Biochemist: Which surface of the target, a bacterial chorismate mutase, does this antibody Fv cover? Here are the sequences.

Target: MKAVRGATVSTGNTENEILDATKELLEKILEVNNIESTKIVSVIFTSTSDVTACFPGKAVREMGFTDISVIDTLAPYIKDDIPLCIRLLLYVNTDTKLNHLYLREAKKLRPDR

Starting design: VH: QVQLVQSGAEVKKPGSSVKVSCKASGGTDRSISISWVRQAPGQGLEWMGWIIDGNDFTNYAQKFQGRVIITADESSNTAYMELNSLKSEDTAVYYCAKLTFYYKDGGKTQYIQALNIWGQGTMVTVSS VL: DIVLTQTPLSLPVSLGDQASISCRSSQSLLHSNGNTNLHWYLQKPGQSPKLLIYKVSNRFSGVPDRFSGSGSGTDFTLKISRVEAEDLGVYFCSQKDEDGRLTFGAGTKLELK

In silico complex, binder last:
Amino acid sequence: MKAVRGATVSTGNTENEILDATKELLEKILEVNNIESTKIVSVIFTSTSDVTACFPGKAVREMGFTDISVIDTLAPYIKDDIPLCIRLLLYVNTDTKLNHLYLREAKKLRPDR
Amino acid sequence: QVQLVQSGAEVKKPGSSVKVSCKASGGTDRSISISWVRQAPGQGLEWMGWIIDGNDFTNYAQKFQGRVIITADESSNTAYMELNSLKSEDTAVYYCAKLTFYYKDGGKTQYIQALNIWGQGTMVTVSS
Amino acid sequence: DIVLTQTPLSLPVSLGDQASISCRSSQSLLHSNGNTNLHWYLQKPGQSPKLLIYKVSNRFSGVPDRFSGSGSGTDFTLKISRVEAEDLGVYFCSQKDEDGRLTFGAGTKLELK
Repeated sequence: MKAVRGATVSTGNTENEILDATKELLEKILEVNNIESTKIVSVIFTSTSDVTACFPGKAVREMGFTDISVIDTLAPYIKDDIPLCIRLLLYVNTDTKLNHLYLREAKKLRPDR
Repeated sequence: QVQLVQSGAEVKKPGSSVKVSCKASGGTDRSISISWVRQAPGQGLEWMGWIIDGNDFTNYAQKFQGRVIITADESSNTAYMELNSLKSEDTAVYYCAKLTFYYKDGGKTQYIQALNIWGQGTMVTVSS
Repeated sequence: DIVLTQTPLSLPVSLGDQASISCRSSQSLLHSNGNTNLHWYLQKPGQSPKLLIYKVSNRFSGVPDRFSGSGSGTDFTLKISRVEAEDLGVYFCSQKDEDGRLTFGAGTKLELK
């Protein structure tokens, strides 16, 4: 079992904007890594405090992934953090190397090393 | 509904390069995920490669490795395919297409992973 | 690269006939996750390809039930129970491997007589 990290930003603090951003992030992580949803064990979301209109984890159910364990958490406050940032840690039953995915303004979170 | 609109037909000389554009519109996606597929006259489809997330992740078919460059401009929601060192056998219609990863039908998720949205095609003719 | 071999390359029919098109892969398309990403497309003259069948046997939205797909491992079949004029064109099988690479069969032209 391996884990993959991802992050994106929402265009604003509405339910539709948060769900659209989260669905895009999930879809791209699955696409880049060629992951079938049946291989996903769990997803942990952590979002900045300005994400208040809905749980990003709701996107998982709306995509029809009903067998995946999901939890939403609050990101720690960091003074210079990216606003409206949605991060995830995805646990996958695989032996393949996984590519972490950072979209839009969240590309600043991509590790240098 | 996502639509893919490609640049117009081009006539090129052998040894030159071509760069075809593919603009996506009508969707909610903020990043680019585009495959390029070509079809020579009277022939089948050949997958050339894909780009995901605006230049960060590319994958090229072995046949085109070293000759094809697929790029994207996130600000204009446009993908590009550049094919270098053109030969007459590169004469073809070049399509961009979008991978649909999942499809929800009647409350059930269907796991697709197929190219279901295609651009109109761009004819590239390579002749002396 | 996985080679897909379609037979026949040309299939003359009368309207109302049954039609059967074969696609054989150079290696098993059964992925480690139990899925098979073998798809069928129809390309009508002057048009872009359109998805008909995904993952061996699933009809895409709006595809008539006269189309059916079957097969496993290396051998796959597309059947049309009663050919209509709108079904004429070139049929392609395609696959997406575990590395995310795609290949296509050479096509089968379904044509009158």

Structural biologist: It covers a charged helix running through D20 to V32, the loop after it, and a nearby strand and helix from L101 to K107. Numbering is sequential along each chain, and I call antibody residues heavy or light. All structures and effects here are a model's predictions, plausible but unverified.

Biochemist: Each step mutates the best design so far, the parent. How would heavy F101R change the interaction?

Structural biologist: It is predicted to weaken it greatly. This CDR-H3 phenylalanine rests against target L30 and E31, whereas the arginine variant cannot be placed reliably. The site probably prefers a ring to a flexible charge.

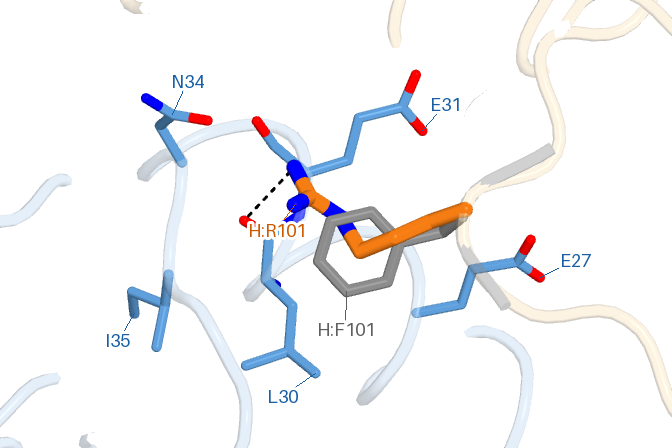
Heavy F101R near target L30 and E31, with the old side chain gray, the new one orange and target residues blue. Dashes in these pictures mark polar contacts in a single prediction; the text counts only contacts that most of the models share.

Biochemist: Any binding penalty from heavy R30Y, in CDR-H1?

Structural biologist: None predicted, and no bonus either. Tyrosine gives up a hydrogen bond to the target's V9 backbone but still lies against T11 and R104. It also removes a positive charge beside R104, which may compensate.

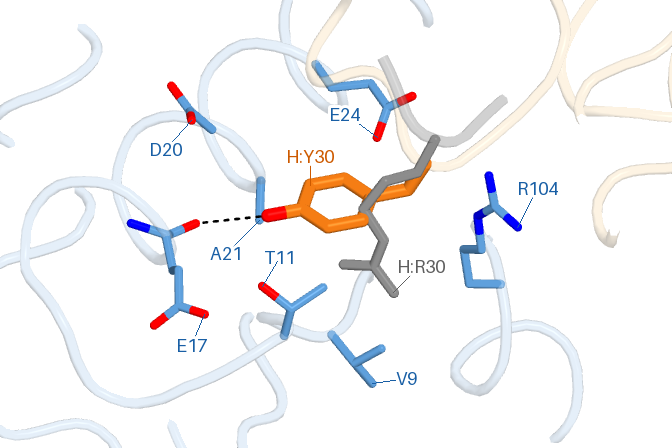
Heavy R30Y among target V9, T11, E24 and R104.

Biochemist: Does heavy D53Y bind more or less avidly than the parent?

Structural biologist: Far less avidly, the model says. This CDR-H2 aspartate nestles against target L101 and L103. With tyrosine no dependable arrangement emerges, perhaps because the ring has no room.

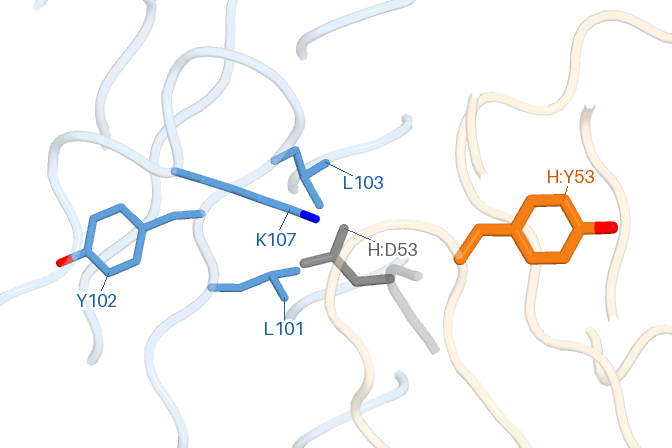
Heavy D53Y, laid onto the parent's pose, near target L101, L103 and K107.

Biochemist: What would heavy D53F do?

Structural biologist: It should weaken binding, though less drastically. The placement is again uncertain, so a hydrophobic ring seems no substitute for aspartate, even beside the target's leucines.

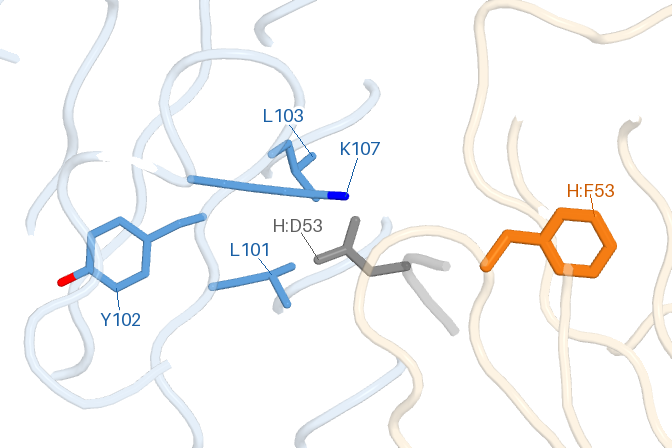
Heavy D53F near target L101, L103 and K107.

Biochemist: Is there a penalty for light K96E, in CDR-L3?

Structural biologist: Yes, a large predicted one. The lysine only grazes target N34, and the variant has no trustworthy pose. That contact explains little, though added negative charge may suit this acidic region poorly.

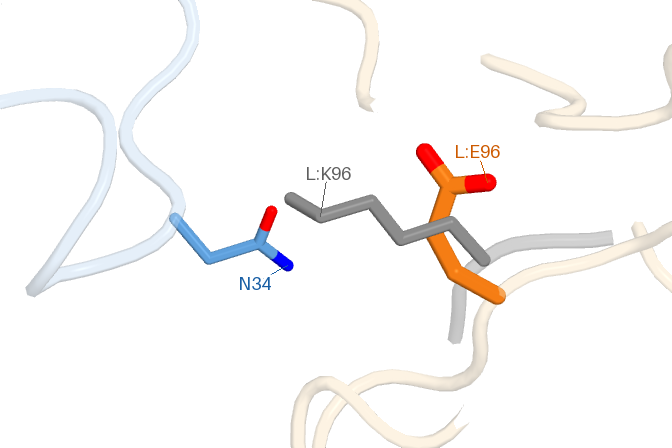
Light K96E, laid onto the parent's pose, near target N34.

Biochemist: Is heavy T28G/S31M/F57D a more or less avid binder?

Structural biologist: Less avid, by prediction. Heavy 28 leaves target D20, heavy 31 loses its hydrogen bonds to E24, and heavy 57 no longer covers V32, N99 and L101. With the mutations combined, I can't apportion blame.

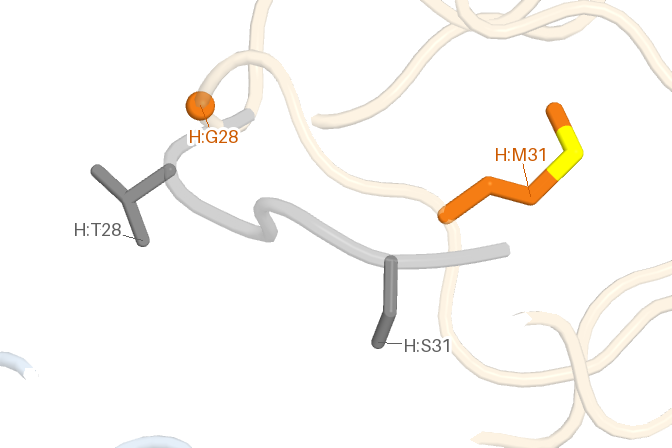
Heavy S31M and T28G, with the old binder laid onto the new pose and no target residue near enough to draw.

Biochemist: How would light K55H, in CDR-L2, affect the interaction?

Structural biologist: It likely wouldn't change it in the model. The salt bridge to target E36 disappears and histidine makes no lasting contact, so that bridge looks dispensable.

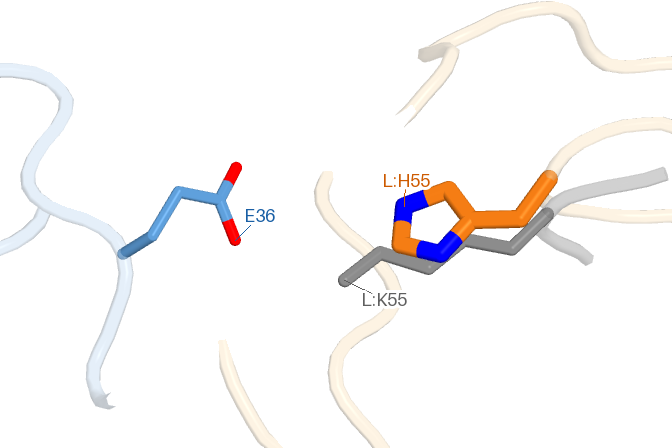
Light K55H beside target E36.

Biochemist: Any cost to light G100Q?

Structural biologist: None; it's a predicted bonus. The CDR-L3 glycine has no steady contact, whereas glutamine hydrogen-bonds to the backbone of target E31 and V32 and leans on N34. Its amide probably suits the carbonyls exposed where the helix ends. This becomes the parent.

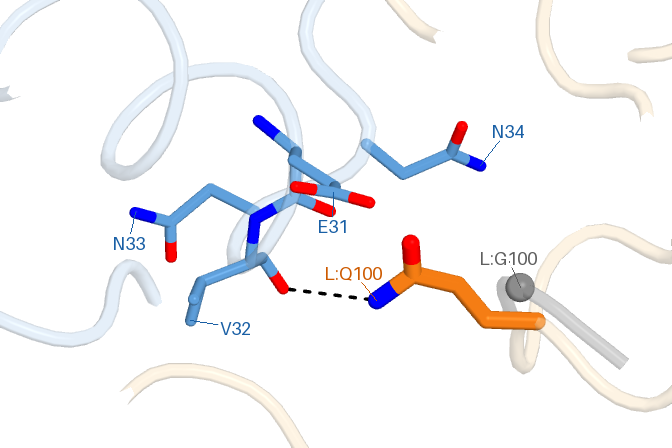
Light G100Q with target E31, V32, N33 and N34.

Biochemist: Does heavy Q113N, in CDR-H3, bind more or less avidly?

Structural biologist: About equally, as modelled. The shorter amide keeps the hydrogen bond to target N34. The parent stays.

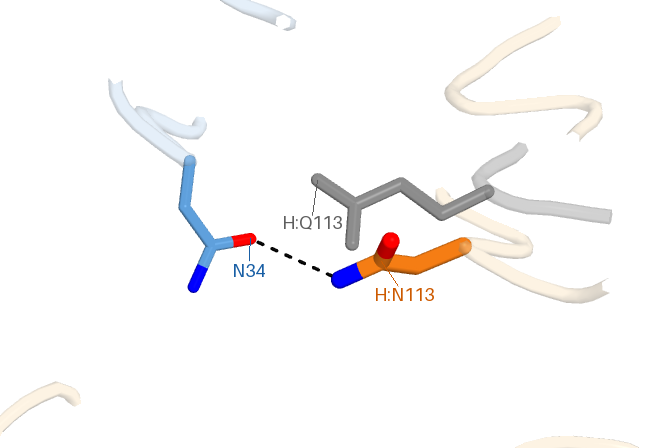
Heavy Q113N beside target N34.

Biochemist: What would heavy K104E do to the interaction?

Structural biologist: It is expected to weaken it. The CDR-H3 lysine brushes target E62, while glutamate makes no stable contact, plausibly because like charges repel. Heavy R30 also loses a salt bridge to target E105.

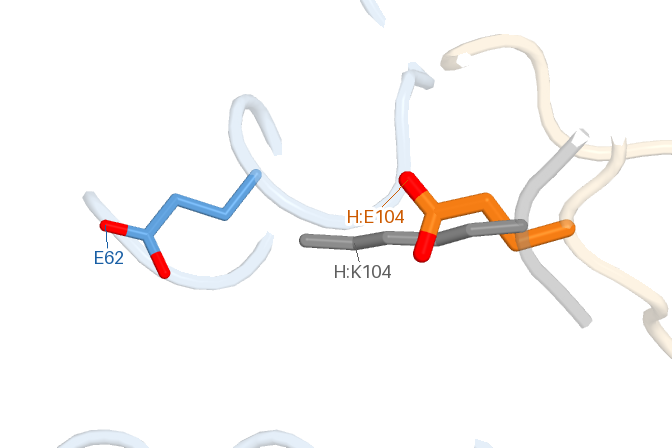
Heavy K104E near target E62.

Biochemist: Does light D97L, in CDR-L3, carry a penalty?

Structural biologist: Yes, a severe one in the prediction. Aspartate only skims target N34, and the leucine variant makes a backbone hydrogen bond there. However, light Q100 stops leaning on N34, and heavy S33 loses its bond to target E31. Aspartate may support the loop's shape, but the contacts don't fully explain the drop.

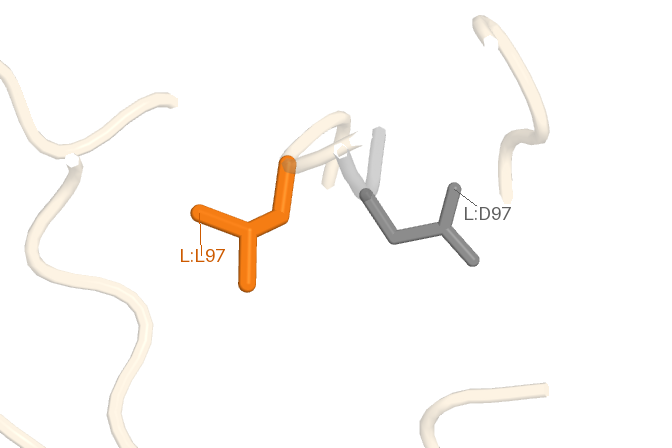
Light D97L, with no target residue near enough to draw.

Biochemist: Would heavy D53V bind more or less avidly?

Structural biologist: Much less avidly, by prediction. In this parent, aspartate touches target L101 and L103 and forms a salt bridge with K107. With valine those contacts go and the antibody shifts, leaving a backbone bond to target K28. Since even a small replacement fares badly, aspartate's charge and shape probably both matter.

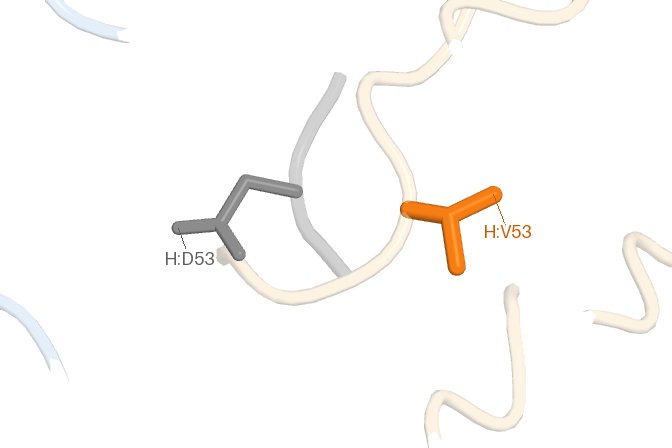
Heavy D53V, with the old binder laid onto the new pose and no target residue near enough to draw.

Biochemist: How would heavy Q113R alter the interaction?

Structural biologist: It is predicted to strengthen it. Glutamine's bond to target N34 gives way to a salt bridge with E36 and a hydrogen bond to the I35 backbone. A long, positive side chain seems to suit this acidic loop. It joins light Q100 in the parent.

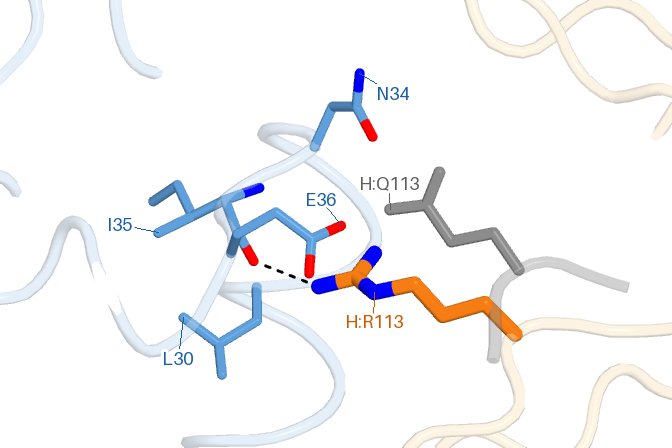
Heavy Q113R with target L30, N34, I35 and E36.

Biochemist: Any penalty from heavy G54N/F101Y together with light N37I?

Structural biologist: None; the model gives a bonus. Heavy Y101 keeps the ring against target E27 and L30, adding E31 and hydrogen bonds to the I35 and S37 backbone. Heavy N54 and light I37, where there was no lasting contact, just reach target K107 and E36, respectively. Heavy R113 also gains a bridge to target E31. The tyrosine is a tempting explanation, but no variant isolates it. All three carry forward.

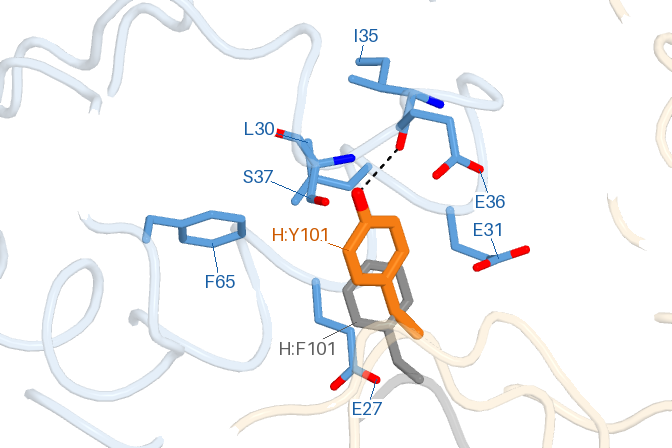
Heavy F101Y with target E27, L30, E31, I35 and S37.

Biochemist: Is heavy R113G more or less avid than that parent?

Structural biologist: Far less avid, as computed. Arginine bridges target E31 and E36 and hydrogen-bonds to N34, and glycine does none of this. The series suggests that an amide serves here, a positive charge serves better, and a side chain is needed.

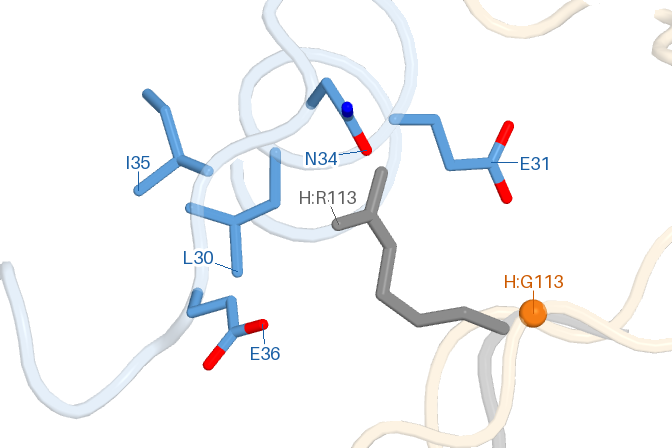
Heavy R113G with target E31, N34 and E36.

Biochemist: What would heavy T100K, in CDR-H3, change?

Structural biologist: Little, in predicted binding. Threonine's faint contact with target E27 becomes a salt bridge, but heavy T28 and D29 lose contact with target D20 and E24, possibly cancelling the gain. The parent stays.

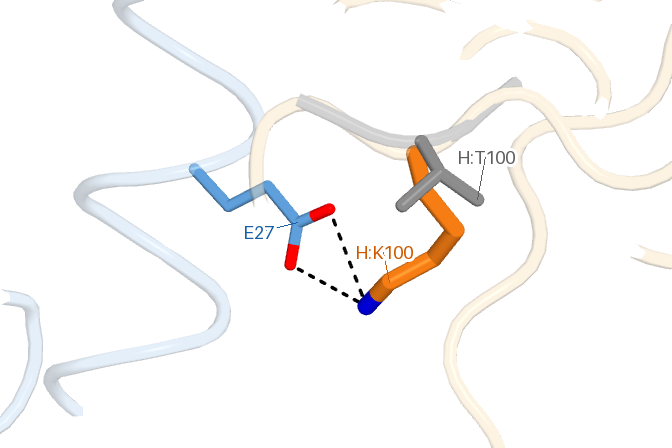
Heavy T100K beside target E27.

Biochemist: Is there a cost to heavy D53E/R113E with light N33R?

Structural biologist: Yes, a large predicted cost. In the parent, heavy D53 pairs with target K107, heavy R113 pairs with E31 and E36, and light N33 in CDR-L1 grazes E36 and K39. The variant has no reliable placement. Reversing the charge at heavy 113 is a plausible cause, but the effects can't be separated.

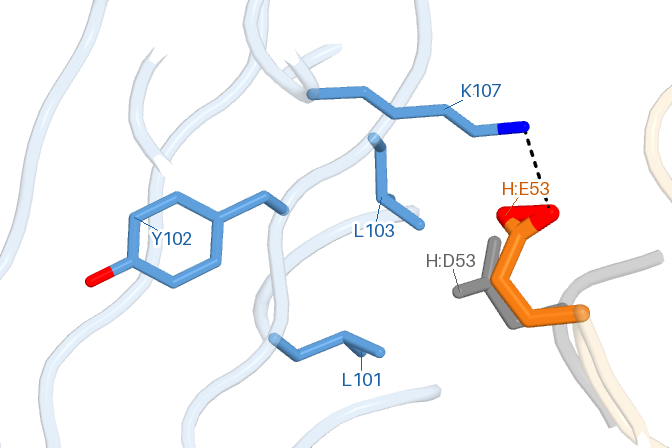
Heavy D53E near target L101, L103 and K107.

Biochemist: Which design is best overall?

Structural biologist: The one with heavy G54N/F101Y/Q113R and light N37I/G100Q. It is predicted to bind far better than the start, with a confidently modelled interface.

Final design: VH: QVQLVQSGAEVKKPGSSVKVSCKASGGTDRSISISWVRQAPGQGLEWMGWIIDNNDFTNYAQKFQGRVIITADESSNTAYMELNSLKSEDTAVYYCAKLTYYYKDGGKTQYIRALNIWGQGTMVTVSS VL: DIVLTQTPLSLPVSLGDQASISCRSSQSLLHSNGNTILHWYLQKPGQSPKLLIYKVSNRFSGVPDRFSGSGSGTDFTLKISRVEAEDLGVYFCSQKDEDQRLTFGAGTKLELK

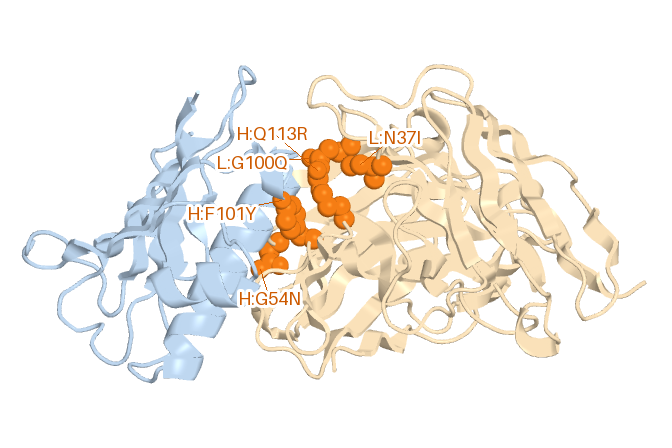
The final complex, with the target pale blue, the binder pale orange and side chains that differ from the start as orange spheres.

Biochemist: So what does this target want from a binder?

Structural biologist: Around target L30 to S37, the predictions favor an aromatic ring at heavy 101, arginine at heavy 113 between the glutamates, and glutamine at light 100 to meet the backbone. They favor keeping lysine at light 96, which bridges to target E31 in the final model, lysine at heavy 104 near target E62, and aspartate at light 97. Toward target L101, L103 and K107, they favor aspartate at heavy 53. Heavy F57 covers target V32 and L101, though it is never changed alone.

Heavy 30 and light 55 each tolerate the substitution tried, and an extra salt bridge is no guarantee of gain. Avoid swapping those lysines for acids, putting arginine in place of the heavy 101 ring, stripping the heavy 113 side chain, or replacing heavy D53 or light D97 with hydrophobic residues.